# Nanobody substitutions against a Bacillota Death-on-curing family protein

The starting design is a nanobody (VHH) that the model cannot place reliably on its target, a Death-on-curing family protein from Bacillota.

Target sequence: MTRYLTPEEIIAINLQVIREFSPNEQAGVRAPELLDSALNRPRQSVFGQDAYPTIYDKAAALFESLVQNHPFHNANKRTAFLALLQFLSYNGYTFMMEPKQAEDFVVDVVNHKYAFEEIVGALRRHAGRR

Starting nanobody: QVQLQESGGGLVQAGGSLRLSCAASAALFSTSHMGWYRQAPGKERAAAAAATTGGRTLAADSVKGRFTISRDNAKNTVYLQMNSLKPEDTAVYYCAAERVRNPGEIYWGQGTQVTVSS

Predicted structure:
């Protein structure tokens, strides 16, 4: 059974990130519809089939949507990355990537440098079952 | 009213290619996952390929590597490129639209015949 993040959990991540790394920036949701869209994307069905059947597919869908939808006032990239890690952890996976490599990965996804399937591939290479 | 219109079916020899098109109303297209189903003689209608509103594509195992679905959002049109066709691909092909907000609410086209001769 897949454990999904709740809106409350992702908002808590954003507040924590702002408090810790950029306390003078406005925290919280800028666009509730875009947050809702990102959180529900991993759950989508397509003609009765799971559109994102693996944990890697679901994690990639969540991460890409959070990064690209910009649902928060600030700290969208850090929030999206920590949400990715939390989603993987809830579902029995550990993500391991060198910090600089992780920063470049996030920036490249923001800049549309990866097709969706390439994001999935990166997660398969860097996330393993615990 | 007709909200989905298929075109591009016909007779083709084995090994050949066809491209099916399905034009949809803008309202239906922008709010729906798009797909192609097929019904071979004596068989139940079965999914062949699907494309989410977000651009993810899915294909049945029997057609993977041979059929490619694509959507052109500017033209409200979905395509099925069918390559390396086999006689067993002979079927009526239906365009389908499933509303994202109403899973299970599916609109169907009238179908287009594809016949693959040996």
């Amino acid at each position: 059974m897949t454990r999904y993040l709740t809106p409350e959990e992702i908002i808590a991540i954003n507040l924590q990130v702002i408090r810790e790394f950029s306390p003078n920036e406005q925290a919280g949701v800028r666009a509730p519809e875009l947050l809702d869209s990102a959180l529900n994307r991993p759950r989508q069905s397509v003609f009765g089939q799971d559109a994102y059947p693996t944990i890697y597919d679901k994690a990639a869908a969540l991460f890409e949507s959070l990064v690209q939808n910009h649902p928060f006032h600030n700290a969208n990239k850090r929030t999206a990355f920590l949400a990715l890690l939390q989603f993987l952890s809830y579902n029995g996976y550990t993500f391991m990537m060198e910090p600089k490599q992780a920063e470049d990965f996030v920036v490249d996804v923001v800049n549309h440098k990866y097709a969706f399937e390439e994001i999935v591939g990166a997660l398969r290479r860097h996330a393993g079952r615990r | 009213q007709v909200q989905l219109q298929e075109s591009g079916g016909g007779l083709v020899q084995a090994g050949g290619s066809l491209r099916l098109s399905c034009a949809a109303s803008a309202a239906l297209f922008s709010t729906s996952h798009m797909g192609w189903y097929r019904q071979a003689p004596g068989k139940e209608r079965a999914a062949a390929a699907a494309a989410t509103t977000g651009g993810r594509t899915l294909a049945a195992d029997s057609v993977k590597g041979r059929f490619t679905i694509s959507r052109d959002n500017a033209k409200n049109t979905v395509y099925l490129q069918m390559n390396s066709l086999k006689p067993e691909d002979t079927a009526v092909y239906y365009c389908a639209a499933e509303r994202v907000r109403n899973p299970g609410e599916i609109y169907w086209g009238q179908g287009t015949q594809v016949t693959v001769s040996s």

All structures and outcomes here are predictions, with no experiment behind them. Each mutant is made from the best design so far and compared with it. Residues are numbered sequentially along each chain, not by an antibody scheme.

## His33 to Asp, Arg56 to Asn, Glu98 to Arg

This mutant changes a residue in each CDR, none with known contacts. Predicted binding is weaker, and the placement remains too uncertain to show why. The starting design stays.

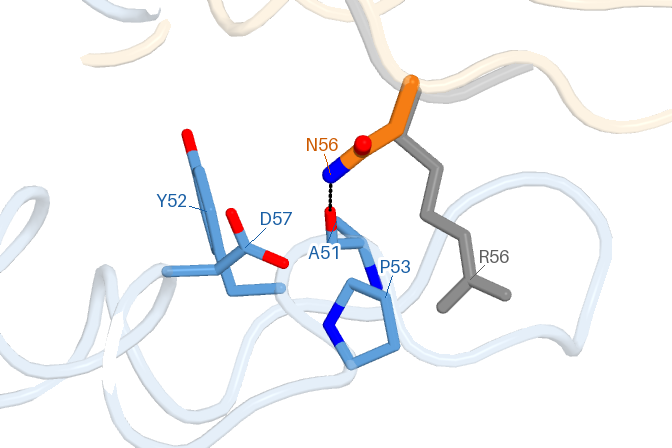
Arg56 to Asn near target Ala51, Tyr52 and Asp57, with the old binder overlaid on the new pose (old side chain gray, new orange, target blue). In every panel, a dashed line is a polar contact in that particular model; the text follows the consensus of the predictions, so the two can differ.

## Met34 to Lys, Pro103 to Tyr

Met34 is in CDR1 and Pro103 in CDR3, again without known partners. Computed binding goes down, and no clear pose emerges. Position 34 usually points into a nanobody's core, so a charge there may be costly.

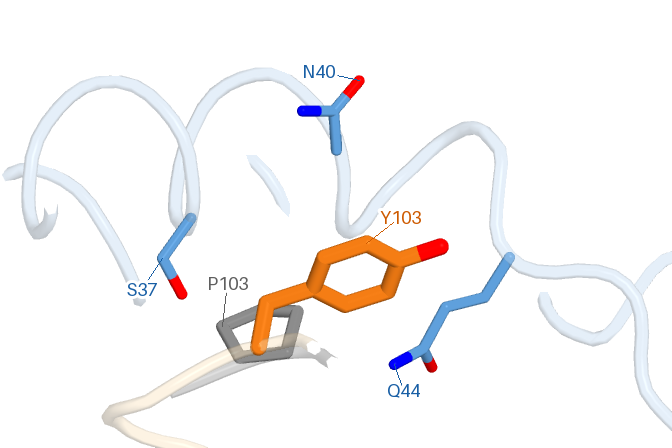
Pro103 to Tyr near target Ser37, Asn40 and Gln44, with the old binder overlaid on the new pose.

## Arg101 to Glu

This reverses the charge of a CDR3 residue with no assignable contacts. The predicted effect is positive, and Glu101 is carried forward. The nanobody now has a defined pose, but Glu101 makes no consistent contact with the target, so the contacts don't explain the gain.

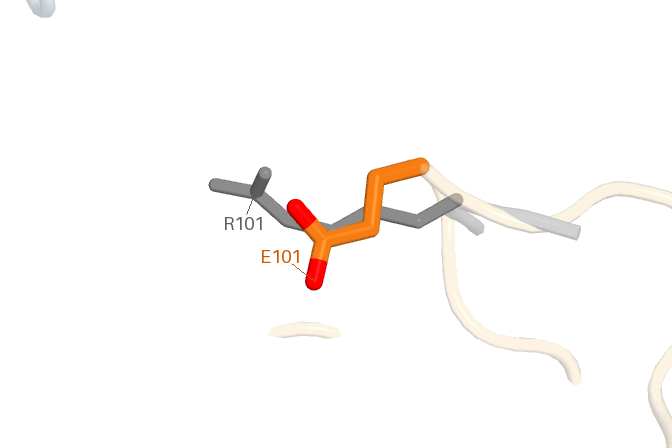
Arg101 to Glu, with no target residue near enough to draw.

## Thr52 to Arg, Leu58 to Tyr, Ala96 to Val

Thr52 and Leu58 in CDR2 rest against target Val46, and Ala96 in CDR3 against target Phe47. The model finds this mutant much less likely to bind, and its pose becomes uncertain. All three replacements are larger, so crowding around this target loop is plausible.

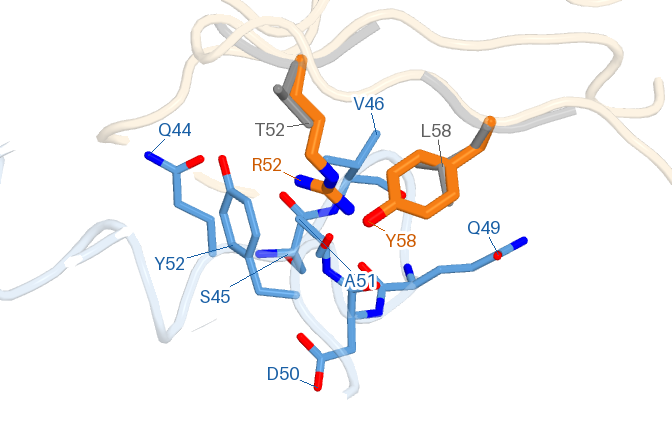
Thr52 to Arg and Leu58 to Tyr, overlaid on the earlier pose near target Val46, Gln49 and Ala51.

## Gly54 to Asp, Leu58 to Phe

In CDR2, Gly54 only grazes target Arg41, while Leu58 lies against target Val46. Computed binding goes up, and both substitutions are kept.

Asp54 forms a salt bridge with target Arg41 and a hydrogen bond to target Tyr52. Phe58 keeps the Val46 contact and also reaches target Ala51. Pairing a charge and covering more nonpolar surface could each help, though their shares can't be separated.

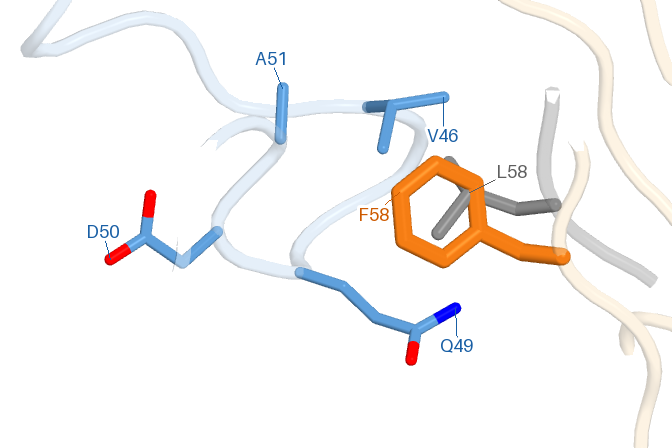
Leu58 to Phe beside target Val46, Gln49 and Ala51.

## Gly35 to Lys, Glu98 to Tyr

Gly35 in CDR1 brushes target Phe47. Glu98 in CDR3 lies against that residue and hydrogen-bonds to its backbone. The pair is predicted to be highly damaging, leaving no dependable pose. Lysine may push a charge against the ring, and tyrosine may be unable to reproduce the hydrogen bond.

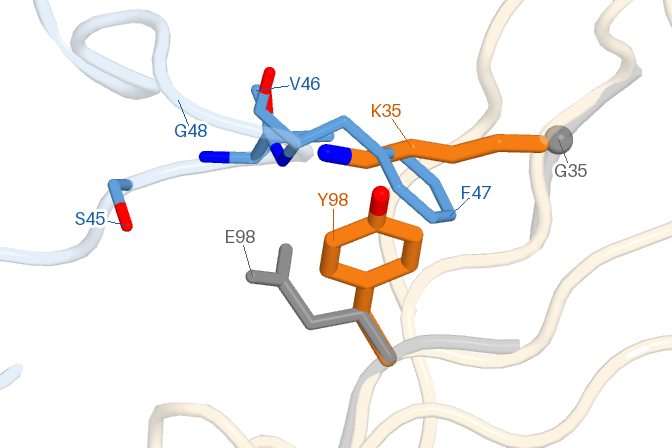
Glu98 to Tyr and Gly35 to Lys, overlaid on the earlier pose around target Val46 and Phe47.

## Glu98 to Tyr, Ile106 to Leu

Both CDR3 residues touch target Phe47, with Glu98 supplying the backbone hydrogen bond. Predicted binding is far weaker, and the pose is again unresolved. Tyr98 is common to this mutant and the last, which makes it the main suspect, although it is never tested alone.

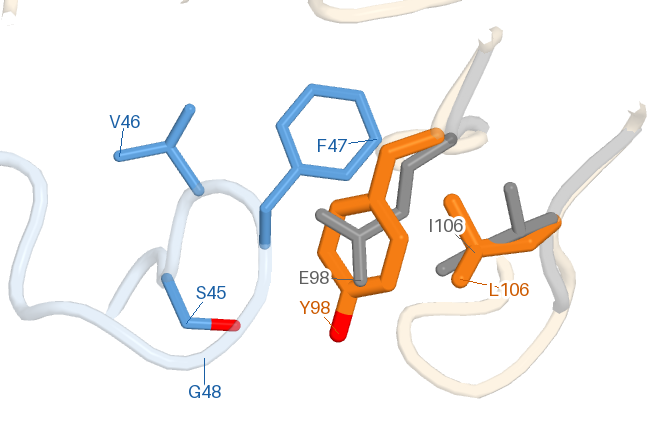
Glu98 to Tyr and Ile106 to Leu, overlaid on the earlier pose near target Ser45 and Phe47.

## Ala50 to Ile, Ala96 to Pro

These alanines, in CDR2 and CDR3, both sit against target Phe47. The predicted effect is negative, so they stay. Ile50 and Pro96 still touch the ring, and the contacts offer no clear explanation. Isoleucine may fit too tightly, or proline may disturb the strand leading into CDR3.

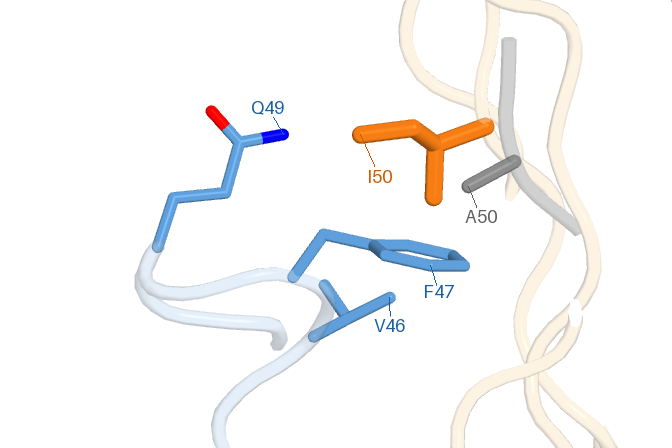
Ala50 to Ile beside target Val46, Phe47 and Gln49.

## Val100 to Ala

Val100 in CDR3 leans on target Gln44. With alanine there, computed binding goes down, and valine is retained. The shorter side chain has no lasting target contact, suggesting that valine's reach is useful in this pose.

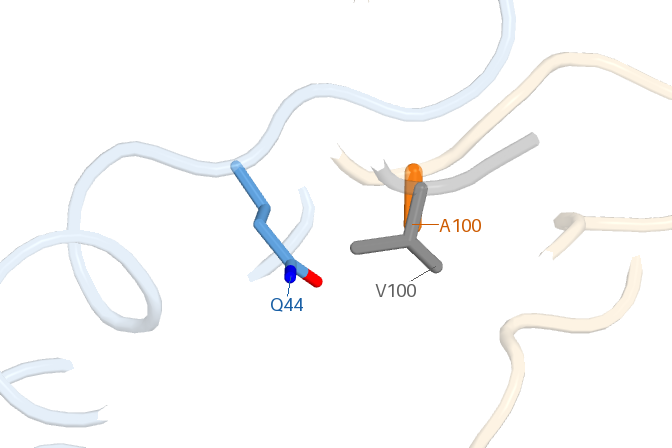
Val100 to Ala near target Gln44.

## Asp54 to Tyr, Phe58 to Glu, Ile106 to Tyr

Asp54 bonds with target Arg41 and Tyr52, Phe58 covers target Val46 and Ala51, and Ile106 touches target Phe47. This mutant is much less likely to bind, by the model, and has no trustworthy pose. It removes a salt bridge and puts a charge on a nonpolar patch, either of which could be costly.

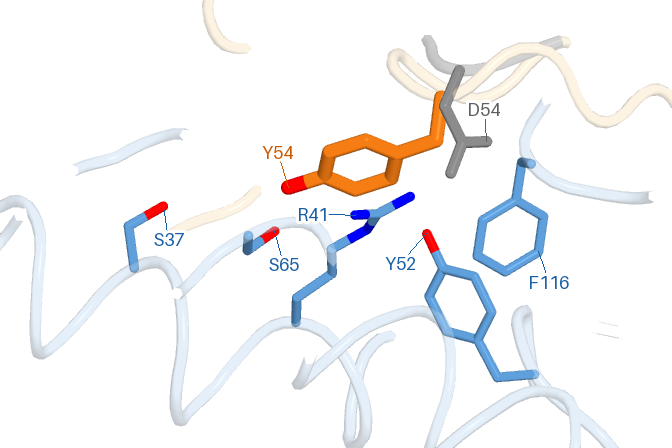
Asp54 to Tyr near target Arg41, Tyr52 and Phe116.

## Gly35 to Leu, Pro103 to Asp

Gly35 makes only glancing contact with target Phe47, as does Pro103 with target Ser45. Predicted binding is weaker, and neither substitution is kept.

Leu35 does press against Phe47, while Asp103 finds no regular partner. Elsewhere, nanobody Ala47 and Asp54 gain contacts, but His33 loses its hydrogen bond to the target's Ser45 backbone, and Thr52 and Arg56 lose packing. Filling the space beside the ring may displace the neighbors.

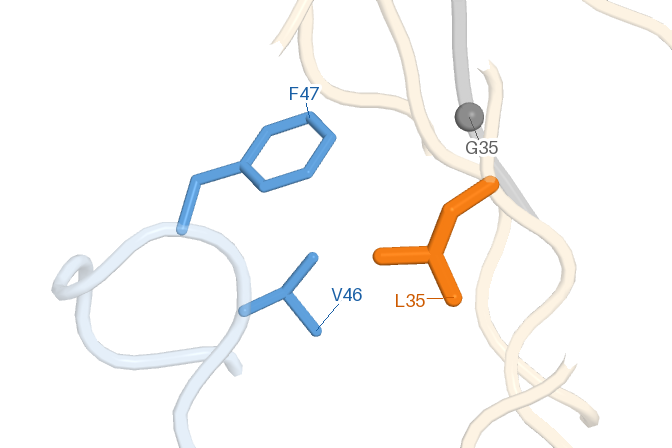
Gly35 to Leu beside target Val46 and Phe47.

## Thr52 to Glu, Arg56 to Tyr

Thr52 touches target Val46. Arg56, also in CDR2, forms salt bridges with target Asp57 and Glu117, hydrogen-bonds to the target's Ala51 backbone, and lies against its Tyr52 and Phe116. Computed binding drops sharply, and the model no longer settles on a pose. Tyrosine cannot pair with those acids as arginine does, and glutamate probably suits Val46 poorly.

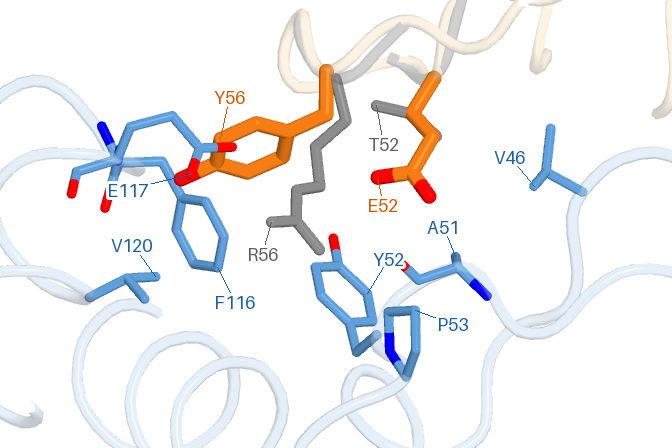
Arg56 to Tyr and Thr52 to Glu, overlaid on the earlier pose near target Val46, Tyr52 and Glu117.

## His33 to Asp, Arg56 to Asn, Val100 to Ile

His33 touches target Val46 and hydrogen-bonds to target Gln44 and the Ser45 backbone. Arg56 holds its salt bridges, and Val100 meets Gln44. The predicted effect is strongly negative, with no reliable placement. Short, neutral asparagine is probably a poor stand-in for Arg56, though the other substitutions may contribute.

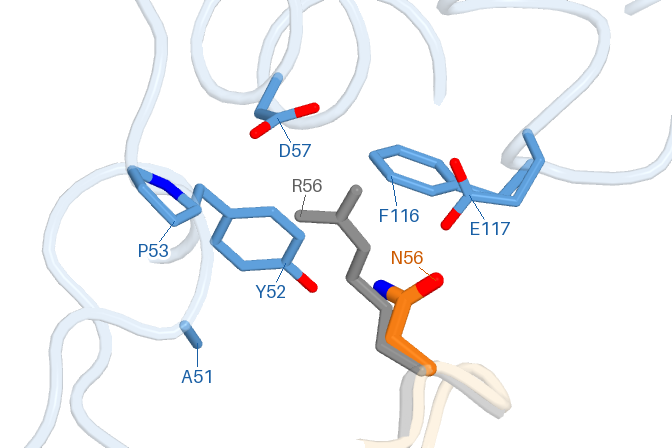
Arg56 to Asn, overlaid on the earlier pose near target Tyr52, Asp57 and Glu117.

## Ala50 to Phe, Val100 to Glu

Ala50 contacts target Phe47, and Val100 contacts target Gln44. The combination is predicted to be damaging and is dropped. Phe50 touches both Val46 and Phe47 on the target, but Glu100 has no stable partner. The lost Gln44 contact, or too much bulk at position 50, may outweigh the added packing.

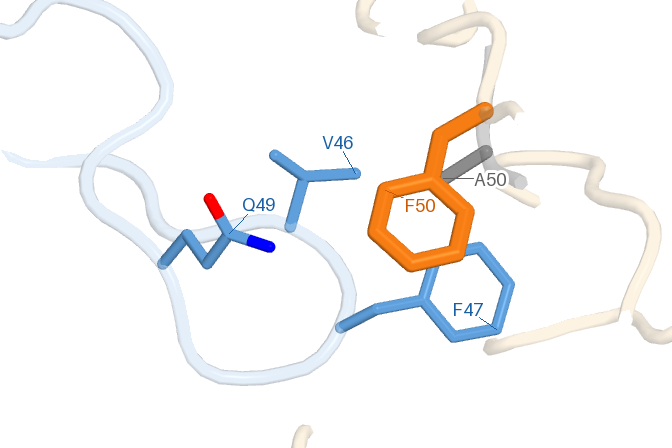
Ala50 to Phe beside target Val46, Phe47 and Gln49.

## Arg56 to Thr, Ala96 to Val, Glu98 to Lys

Arg56 pairs with target Asp57 and Glu117, while Ala96 and Glu98 flank target Phe47. Predicted binding is much weaker, and the pose dissolves into uncertainty. A likely reason is that the salt bridges and Glu98's backbone hydrogen bond are removed together.

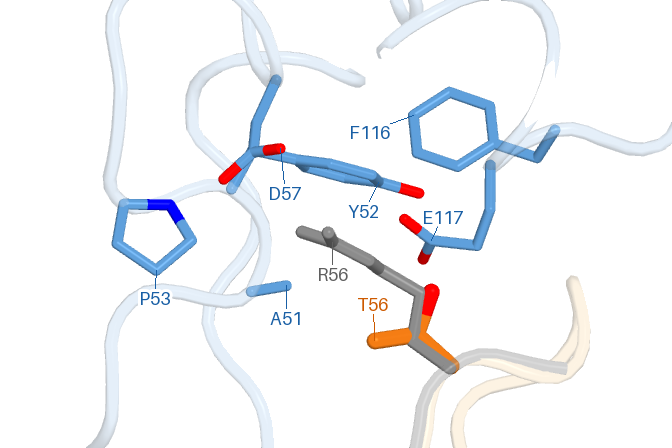
Arg56 to Thr, overlaid on the earlier pose near target Asp57, Phe116 and Glu117.

## His33 to Tyr, Val100 to Ala, Ile106 to Lys

His33 bonds to target Gln44 and Ser45 and touches Val46. Val100 rests on target Gln44, and Ile106 on target Phe47. Computed binding goes up substantially, and all three substitutions are carried forward.

The pose shifts. Tyr33 lies against Val46 without histidine's hydrogen bonds, and Lys106 has no persistent target contact. Ala100 now sits on target Ser37, its backbone hydrogen-bonding to target Asn40. Nanobody Ala47 picks up target Phe47 and Asp54 gains packing on target Tyr52 and Phe116, while Thr52, Arg56 and Ala96 each give up some packing.

Val100 to Ala was unfavorable alone, so any benefit from it seems to depend on its companions. Perhaps in the shifted pose a small side chain lets CDR3 approach the target helix.

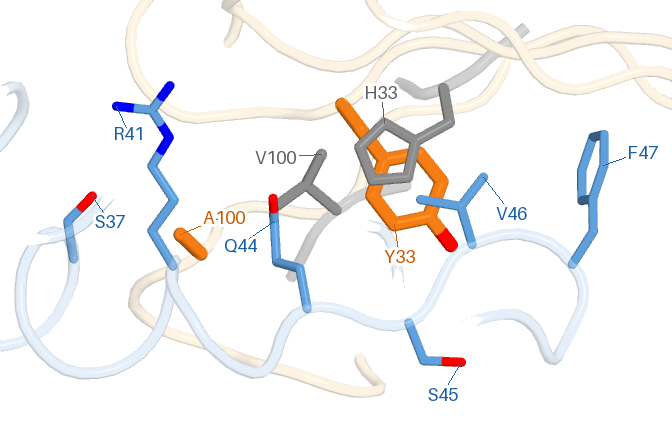
His33 to Tyr and Val100 to Ala near target Ser37, Gln44 and Val46.

## Thr53 to Phe

Thr53 in CDR2 sits at the edge of contact with target Arg41. The substitution is predicted to be very damaging, so threonine stays.

Phe53 stacks against Arg41, and Pro103 gains contact with target Asn40. However, Glu101 loses a hydrogen bond to target Ser37, and Phe58 leaves target Gln49. Although Asp54 moves away from the like charge of target Glu117, the bulky ring may be levering the interface out of its preferred fit.

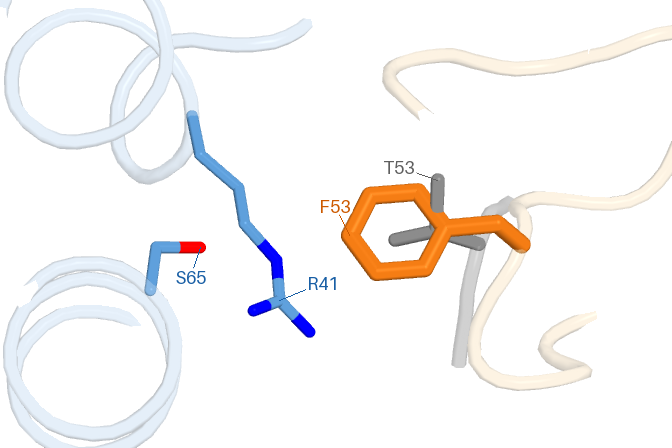
Thr53 to Phe near target Arg41 and Ser65.

## Tyr33 to Phe

Tyr33 lies against target Val46, and this substitution removes only its hydroxyl. The mutant is less likely to bind, by the model.

Phe33 touches more of the target, adding Gln44, Ala51 and Tyr52, and Pro103 reaches target Asn40. Meanwhile Arg56, Phe58 and Glu101 lose packing on target Tyr52, Gln49 and Asp36, respectively. The hydroxyl has no evident bond to the target, so it may help by positioning the ring.

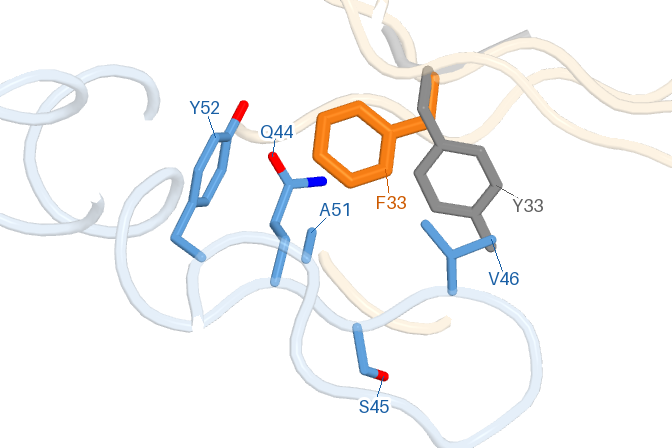
Tyr33 to Phe near target Gln44, Val46, Ala51 and Tyr52.

## The final design and what the target wants

The best design overall carries Tyr33, Asp54, Phe58, Ala100, Glu101 and Lys106. Its predicted binding is far stronger than the start's, and its modelled interface is confident.

Final sequence: QVQLQESGGGLVQAGGSLRLSCAASAALFSTSYMGWYRQAPGKERAAAAAATTDGRTFAADSVKGRFTISRDNAKNTVYLQMNSLKPEDTAVYYCAAERAENPGEKYWGQGTQVTVSS

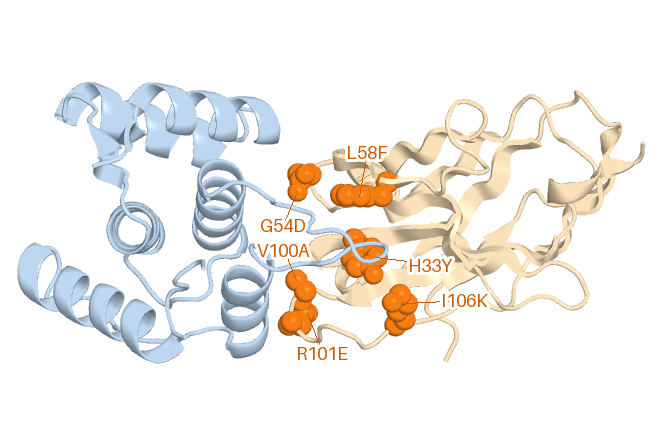
The final complex, with the target pale blue, the binder pale orange and side chains that differ from the start as orange spheres.

The predictions favor aromatic cover for the target's Val46 and Phe47 loop. Nanobody Tyr33 and Phe58 meet Val46, while Phe58, Ala50 and framework residues Tyr37 and Ala47 surround Phe47. At position 33, tyrosine is preferred to phenylalanine.

They also favor complementary charges in CDR2: Asp54 for target Arg41, and Arg56 for target Asp57 and Glu117. Every mutant replacing either residue fares worse, as does every one replacing Glu98, though always with other substitutions present.

Along the target helix, nanobody Arg99 pairs with Glu33, Thr31 and the small Ala100 rest on Ser37, and Glu101 hydrogen-bonds to Ser37 despite lying near the like charge of Glu33.

The model argues against a bulky ring at binder position 53 and, less directly, against larger side chains at 35, 50, 52 and 96. Extra contact at one position repeatedly comes with losses elsewhere, so the predictions favor side chains that fit without displacing their neighbors.